Designing a nanobody against a Desulfovibrio glutamine amidotransferase

The target is a glutamine amidotransferase from Desulfovibrio, possibly just one domain of it: MLPNTGESCPEAQSMGVNALVLSGGDDIGATPLRDASEIVLLRWTASRDLPVLGVCRGLQMLQHYFGGGLDRLDPERHVRARHPLGWMDRKKEMERREINSYHQLGLLPDTLVPELETLALCPEDGSVKVLRARHLPWLGIIWHPEREAVPHPEDLKLFRRHSVLRRAPEVAPAAA

The starting binder is a nanobody (VHH): EVQLVESGGGLVQAGGSLRLSCVASGINIAGRFMAWYRQPPGNERDWVATILRDVTDYADSVKGRFTVSRDNAKNTLYLQMNSLEPEDTATYYCWDRRANIWGQGTLVTVSS

Predicted structure:
């Protein structure tokens, strides 16, 4: 049982809950109850130093959690599109990877809150595609692994690291 | 007023080299996200290379042949183009992400 009322979740502790996945959805601001519930979940994971994986909207929620805003991107480049992934760490860039893109809101390095850092961007326009928290075990990816015809091995590794919570909801929007 | 001015284009034989320059005024380019794009005749503008701080990235078609760099003292972005091919024929533009400005371009023609 995951917390959907907010403060803490003793049953999640007893069940060995050790990660959170935030999924895609409507733009932040359009679903205030979901937005508030996800902020509460993030605060709970932060207090316990638990890993978080934010996917698409979930990445944007990590920025929002720290009080940051989003940028409007060119829809021709970022909606129903594919483009390469450019890693900031040259030592880790072994194979250029193409990712899907289904978002019009995104992040630029200039607007990223100081609590987050860019790990990868779109080489063509500098929009952030992968970020992490500097002091929390939080990772965000902007693409949708679930929309690939063949699962990518690196995406499977990300979900495997978070699969200990596969009994937990993908995102547990509270009925509150 | 912010300006980007490209130069260094010209006619070159296949296998040759050129170095393009993009001189900036009105902004300090140090550390900024900047890119080179090119527009082949009758085609759309294609991404070529990007620099952010000291990190660079390249389109697959130019990787290993082209090098982007900058000289902060001269406020200038460079594109070193080696082993040129006829398919590299295009007008080359530099772009600054933050100011969202383009130069007017410099034409590179690579002959067989």
């Amino acid at each position: 049982m995951l917390p959907n009322t907010g403060e803490s979740c003793p049953e999640a502790q007893s069940m060995g809950v050790n990660a959170l996945v935030l999924s895609g959805g409507d733009d932040i601001g359009a679903t205030p109850l979901r937005d508030a519930s996800e902020i509460v979940l993030l605060r709970w994971t932060a207090s316990r130093d638990l890993p978080v994986l934010g996917v698409c909207r979930g990445l944007q929620m990590l920025q929002h959690y720290f009080g940051g805003g989003l940028d409007r991107l060119d829809p021709e480049r970022h909606v129903r599109a594919r483009h390469p992934l450019g890693w900031m760490d040259r030592k880790k860039e072994m194979e250029r990877r193409e990712i899907n893109s289904y978002h019009q809101l995104g992040l630029l390095p200039d607007t990223l809150v100081p609590e987050l850092e860019t790990l990868a961007l779109c080489p063509e326009d500098g929009s952030v595609k992968v970020l992490r928290a500097r002091h929390l075990p939080w990772l965000g990816i902007i693409w949708h692994p679930e929309r690939e015809a063949v699962p990518h091995p690196e995406d499977l590794k990300l979900f495997r690291r978070h699969s200990v919570l596969r009994r937990a909801p993908e995102v547990a929007p509270a009925a509150a | 007023e912010v300006q980007l001015v490209e130069s260094g284009g010209g006619l070159v034989q296949a296998g040759g080299s050129l170095r393009l320059s993009c001189v900036a005024s009105g902004i300090n380019i140090a550390g900024r996200f900047m890119a080179w794009y090119r527009q082949p005749p009758g085609n759309e503008r294609d991404w070529v290379a990007t620099i952010l701080r000291d990190v660079t990235d390249y389109a697959d078609s130019v990787k290993g042949r082209f090098t982007v760099s900058r000289d902060n003292a001269k406020n200038t972005l460079y594109l070193q183009m080696n082993s040129l091919e006829p398919e590299d024929t295009a007008t080359y533009y530099c772009w600054d992400r933050r100011a969202n400005i383009w130069g007017q371009g410099t034409l590179v023609t690579v002959s067989s």

The site centres on the target loop from Cys122 to Gly126. Around it lie strand residues Leu121 and Arg96, loop residues Met88 and Leu108, and helical Pro109 and Asp110. Numbering runs sequentially along each chain and follows no antibody scheme. All structures and outcomes here come from computation, not measurement. Each mutant is compared with the parent sequence, meaning the best design so far.

On a budget that covers only improvements, does Arg97→Lys qualify? It doesn't; predicted binding falls sharply. The binder's Arg97, in CDR3, rests against target Leu108, while the mutant finds no reliable pose. Lysine keeps the charge, so arginine's reach or flat guanidinium group may be what matters.

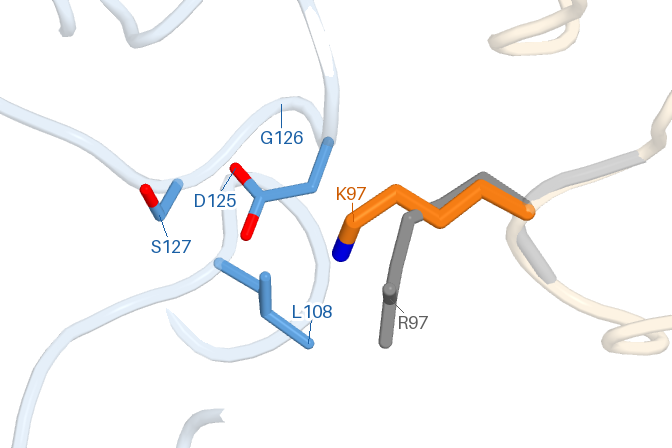
Arg97→Lys laid onto the parent's pose, with the old side chain gray, the new one orange, and target Leu108, Asp125, Gly126 and Ser127 blue. In every panel, a dashed line is a polar contact in that particular model; the text follows the consensus of the predictions, so the two can differ.

Does Tyr58→Ala help or harm? It helps predicted binding. This CDR2 residue hydrogen-bonds to target Arg96 through its backbone, which alanine does equally well. The ring appears dispensable, though the contacts don't explain the gain. Ala58 enters the parent sequence.

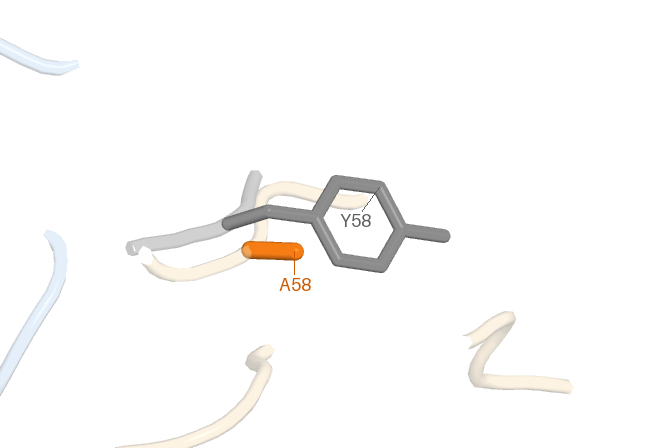
Tyr58→Ala, with no target residue near enough to be drawn.

Is it true that Leu52→Asp would impair recognition of the target? True; predicted recognition suffers badly. The binder's Leu52, in CDR2, lies against target Met88 and Pro109, and with aspartate no convincing complex forms. A short, charged side chain probably suits this nonpolar patch poorly.

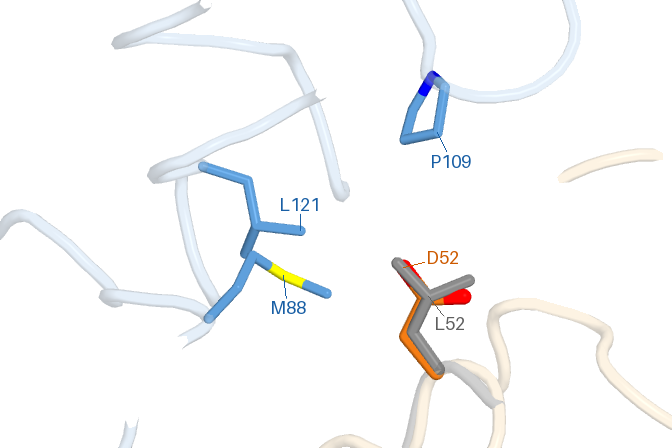
Leu52→Asp laid onto the parent's pose, beside target Met88, Pro109 and Leu121.

Could Thr50→Gln + Arg53→Ile + Arg97→Trp boost binding? No, predicted binding drops steeply. In the parent's CDR2, Thr50 hydrogen-bonds to the backbone of target Pro123 and Arg53 grazes Met88. The binder's Arg97 now both meets Leu108 and bonds to the Asp125 backbone. The mutant has no dependable pose, and the blame cannot be divided among its mutations.

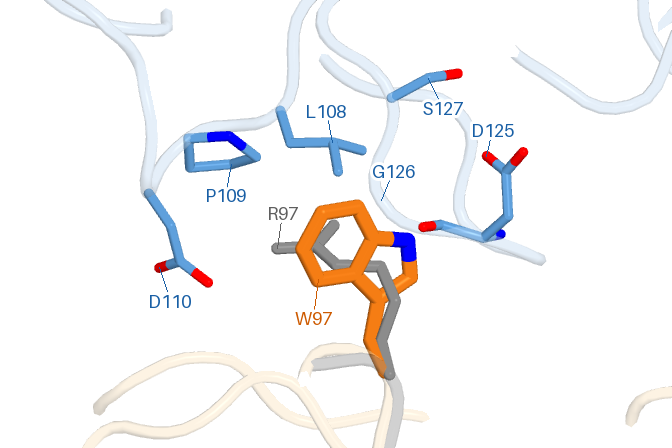
Arg97→Trp laid onto the parent's pose, near target Leu108, Pro109, Asp110 and Asp125.

Is Arg98→Lys worth pursuing? Not for binding, which is predicted to stay about level. The binder's Arg98, in CDR3, forms a salt bridge with target Asp110, whereas lysine simply leans on that residue. The bridge seems to contribute little, and the parent keeps arginine.

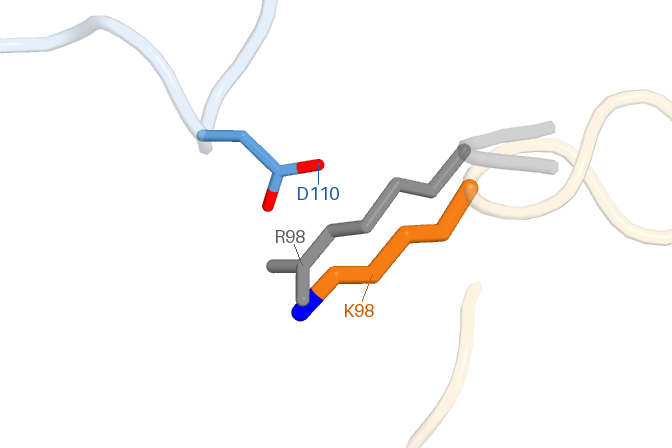
Arg98→Lys beside target Asp110.

How would you characterise Thr50→Lys + Thr56→Leu + Arg97→Pro? Predicted binding is severely impaired. The parent's Thr50 bonds to the target's Pro123 backbone, its Thr56 in CDR2 bonds through its own backbone to Arg90, and its Arg97 engages Leu108 and Asp125. The mutant cannot be placed with confidence. Lysine might crowd the loop and proline might distort CDR3, but neither effect is isolated.

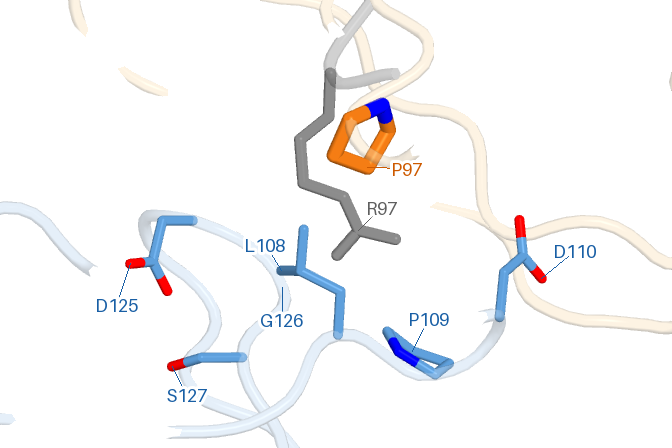
Arg97→Pro near target Leu108, Pro109, Asp110 and Asp125.

Does Thr50→Val earn a place in the budget? It doesn't; predicted binding goes far down, and no trustworthy pose emerges. Valine is nearly threonine's shape but lacks the hydroxyl that bonds to the backbone of target Pro123. That close comparison suggests the hydrogen bond is an important anchor.

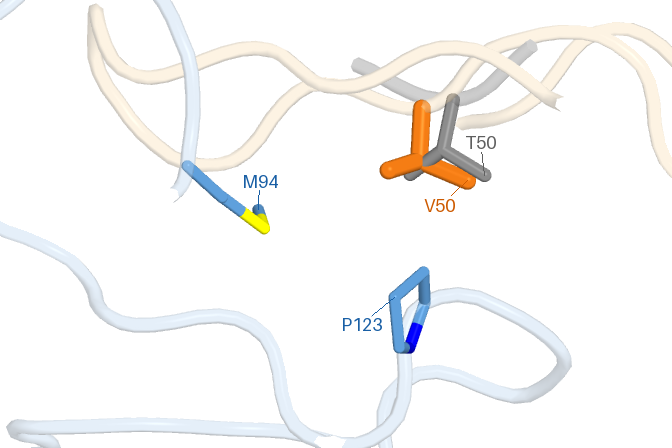
Thr50→Val beside target Met94 and Pro123.

Plainly, is Phe33→Tyr a help or a harm? It does great harm to predicted binding. The binder's Phe33, in CDR1, sits against target Glu124, Asp125 and Gly126, while the tyrosine mutant has no settled pose. There may be no room for an added hydroxyl so close to the loop.

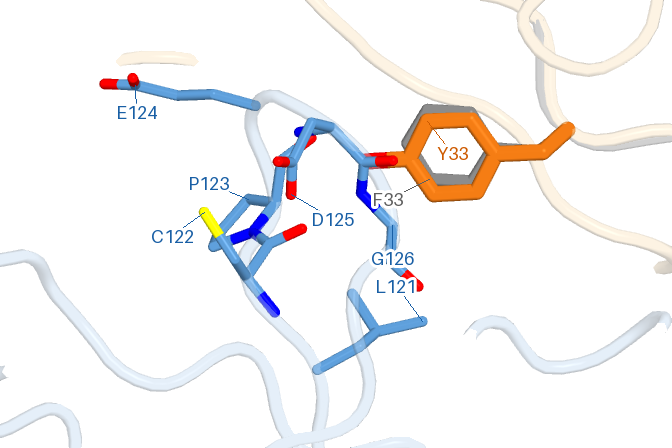
Phe33→Tyr laid onto the parent's pose, against target Leu121 through Gly126.

Would Phe33→Leu impair recognition? Yes, predicted recognition deteriorates greatly, and the model cannot seat the binder reliably. Leucine is hydrophobic too, but its branched shape presumably cannot replace a flat ring on the target's Glu124 to Gly126 stretch.

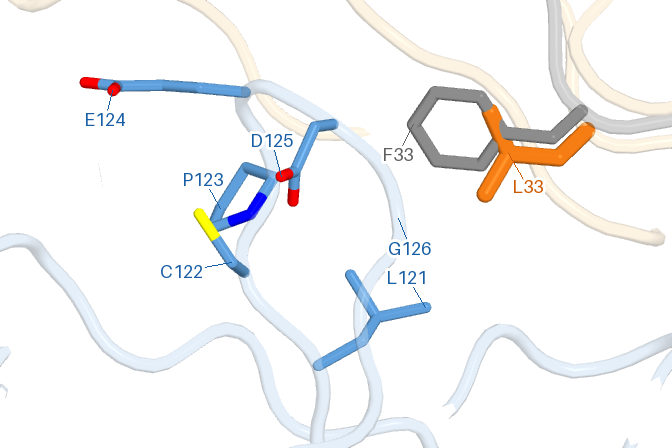
Phe33→Leu against target Leu121 through Gly126.

Might Arg53→Ile strengthen binding? No, it is predicted to weaken it drastically. The binder's Arg53 only brushes target Met88, yet the mutant lacks a credible pose. The contacts don't account for so large a loss.

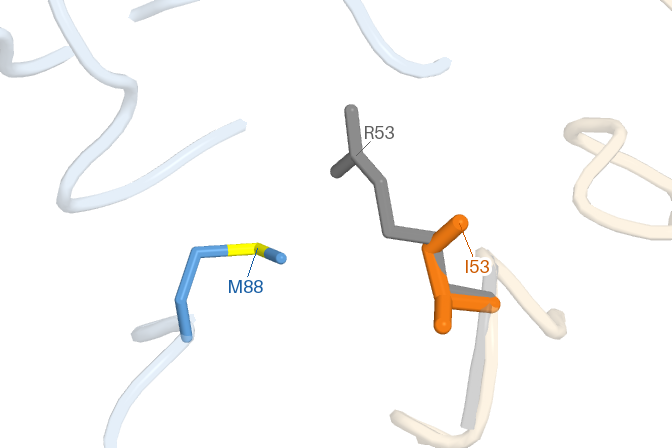
Arg53→Ile laid onto the parent's pose, near target Met88.

Is Asp57→Ser + Arg97→Met + Arg98→Tyr worth taking further? No, it is predicted to bind far worse. The parent's Asp57, in CDR2, touches target Pro123 and forms a salt bridge with Arg96. Its Arg97 meets Leu108 and Asp125, and its Arg98 pairs with Asp110. No firm pose remains with these charges removed. Replacing Arg97 is a suspect, given the lysine result, but this mutant cannot settle that.

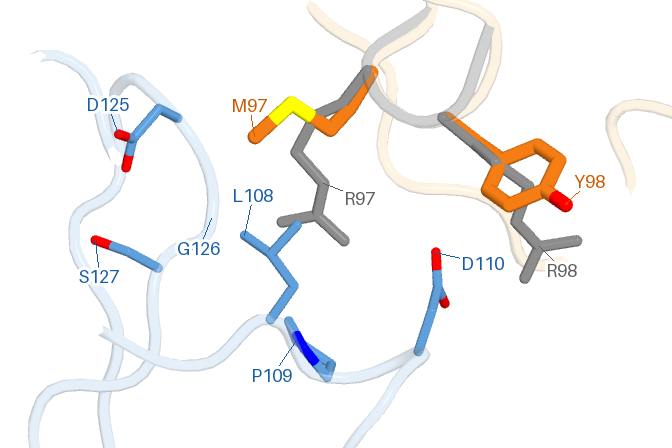
Arg97→Met + Arg98→Tyr laid onto the parent's pose, near target Leu108, Pro109, Asp110 and Asp125.

What is the binding outcome of Asp57→Trp? Predicted binding is greatly improved. The salt bridge with target Arg96 goes, but tryptophan spreads across Gly86, Trp87, Met88, Glu93, Leu121 and Pro123, and hydrogen-bonds to the Trp87 backbone. The binder's Phe33 and Thr50 also gain packing against Pro123. The indole apparently fills a largely nonpolar space that aspartate left open, while its NH supplies a donor. Trp57 joins the parent sequence.

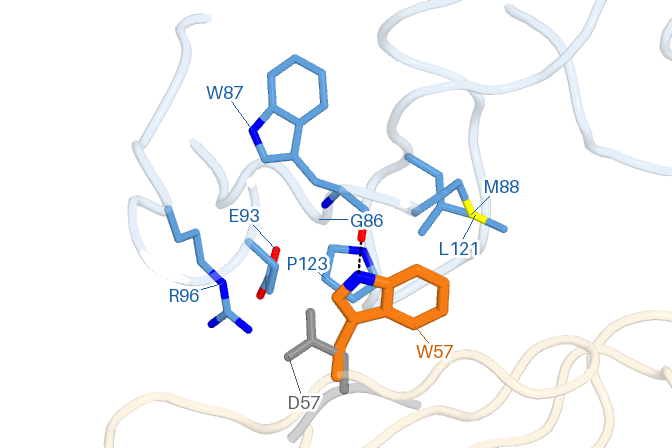
Asp57→Trp among target Gly86, Trp87, Met88, Glu93, Arg96, Leu121 and Pro123.

If only gains are funded, does Phe33→His qualify? It doesn't; predicted binding declines steeply. Histidine makes a hydrogen bond to the target's Pro123 backbone but gives up phenylalanine's packing on Leu121, Pro123, Asp125 and Gly126. The binder's framework Trp47 also loses its own bond to Pro123. Taken with tyrosine and leucine, this suggests the spot needs a flat, nonpolar ring of just the right size.

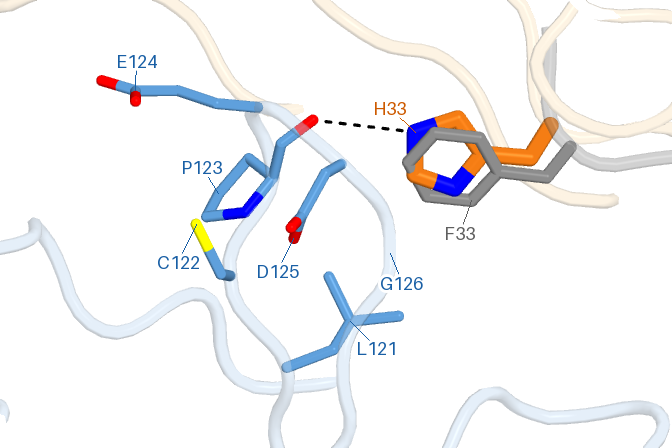
Phe33→His against target Leu121 through Gly126.

Does Leu52→Phe + Ala58→Tyr + Ala99→Gly help or hurt? It helps predicted binding. Where the binder's Leu52 now touches only target Met88, phenylalanine also reaches Pro109 and Leu121. The restored Tyr58 skims Met94 and lacks Ala58's backbone bond to Arg96. Position 99, in CDR3, makes no lasting contact either way.

Elsewhere, the binder's Trp47 gains target Met94, its Asp54 forms a salt bridge with Arg90, and its Lys63 no longer sits near the like-charged Arg96, although Trp57 loses Glu93. Broader nonpolar packing at position 52 is a plausible contributor, but no mutation is tested alone here. All three pass into the parent sequence.

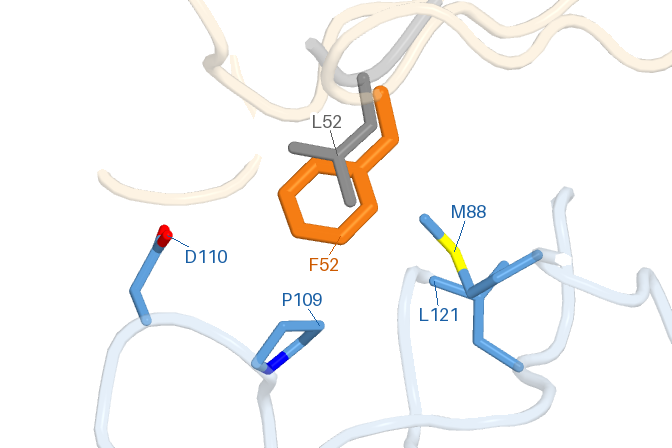
Leu52→Phe beside target Met88, Pro109, Asp110 and Leu121.

On this parent, would Arg53→Ile impair recognition? Yes, predicted recognition is worse, though this time a pose holds. Either side chain makes only glancing contact with target Met88. However, the binder loses the Asp54 bridge to Arg90, Trp47's contact with Met94 and Thr50's packing on Pro123. Its Trp57 regains Glu93 and its Tyr58 bonds to Arg96, but Lys63 again approaches that positive charge. Arg53 may therefore act indirectly, by helping to position CDR2.

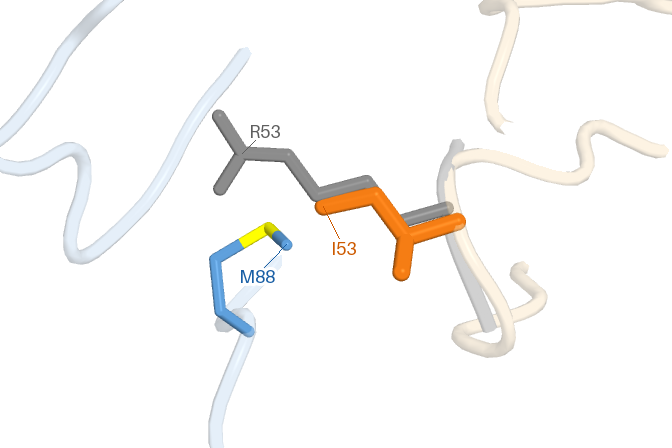
Arg53→Ile near target Met88.

The best design overall carries Leu52→Phe + Asp57→Trp + Ala99→Gly, with position 58 back to tyrosine. Its modelled interface is confident, and it is predicted to bind far better than the start: EVQLVESGGGLVQAGGSLRLSCVASGINIAGRFMAWYRQPPGNERDWVATIFRDVTWYADSVKGRFTVSRDNAKNTLYLQMNSLEPEDTATYYCWDRRGNIWGQGTLVTVSS

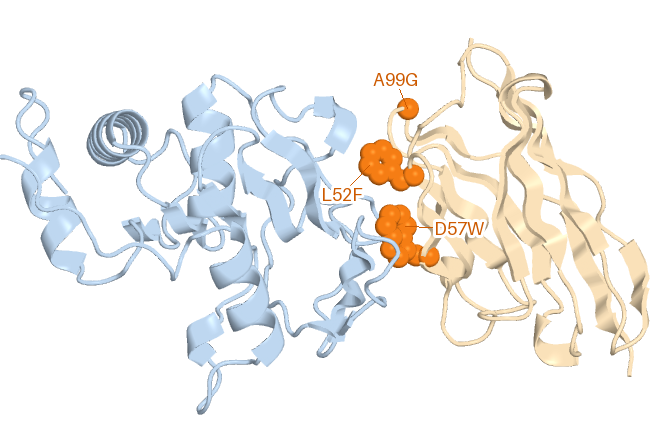
The final complex, with the target pale blue, the binder pale orange, and side chains that differ from the start as orange spheres.

The predictions favor a binder that grips the target's Pro123 to Gly126 loop through close packing and backbone hydrogen bonds. On the binder, that means phenylalanine at 33 and threonine's hydroxyl at 50, supported by Tyr37, Trp47 and Trp95, which were never varied. Beside the loop, the surface around target Met88 and Leu121 favors large nonpolar side chains: tryptophan at binder position 57, even at the cost of a salt bridge, and leucine or phenylalanine at 52. Arginine is preferred at 97, against target Leu108, and at 53 despite its slight contact. Position 98 accepts arginine or lysine, and 58 accommodates alanine or tyrosine. The predictions argue against a negative charge at 52, isoleucine at 53, and assuming that similar residues are interchangeable at 33, 50 or 97.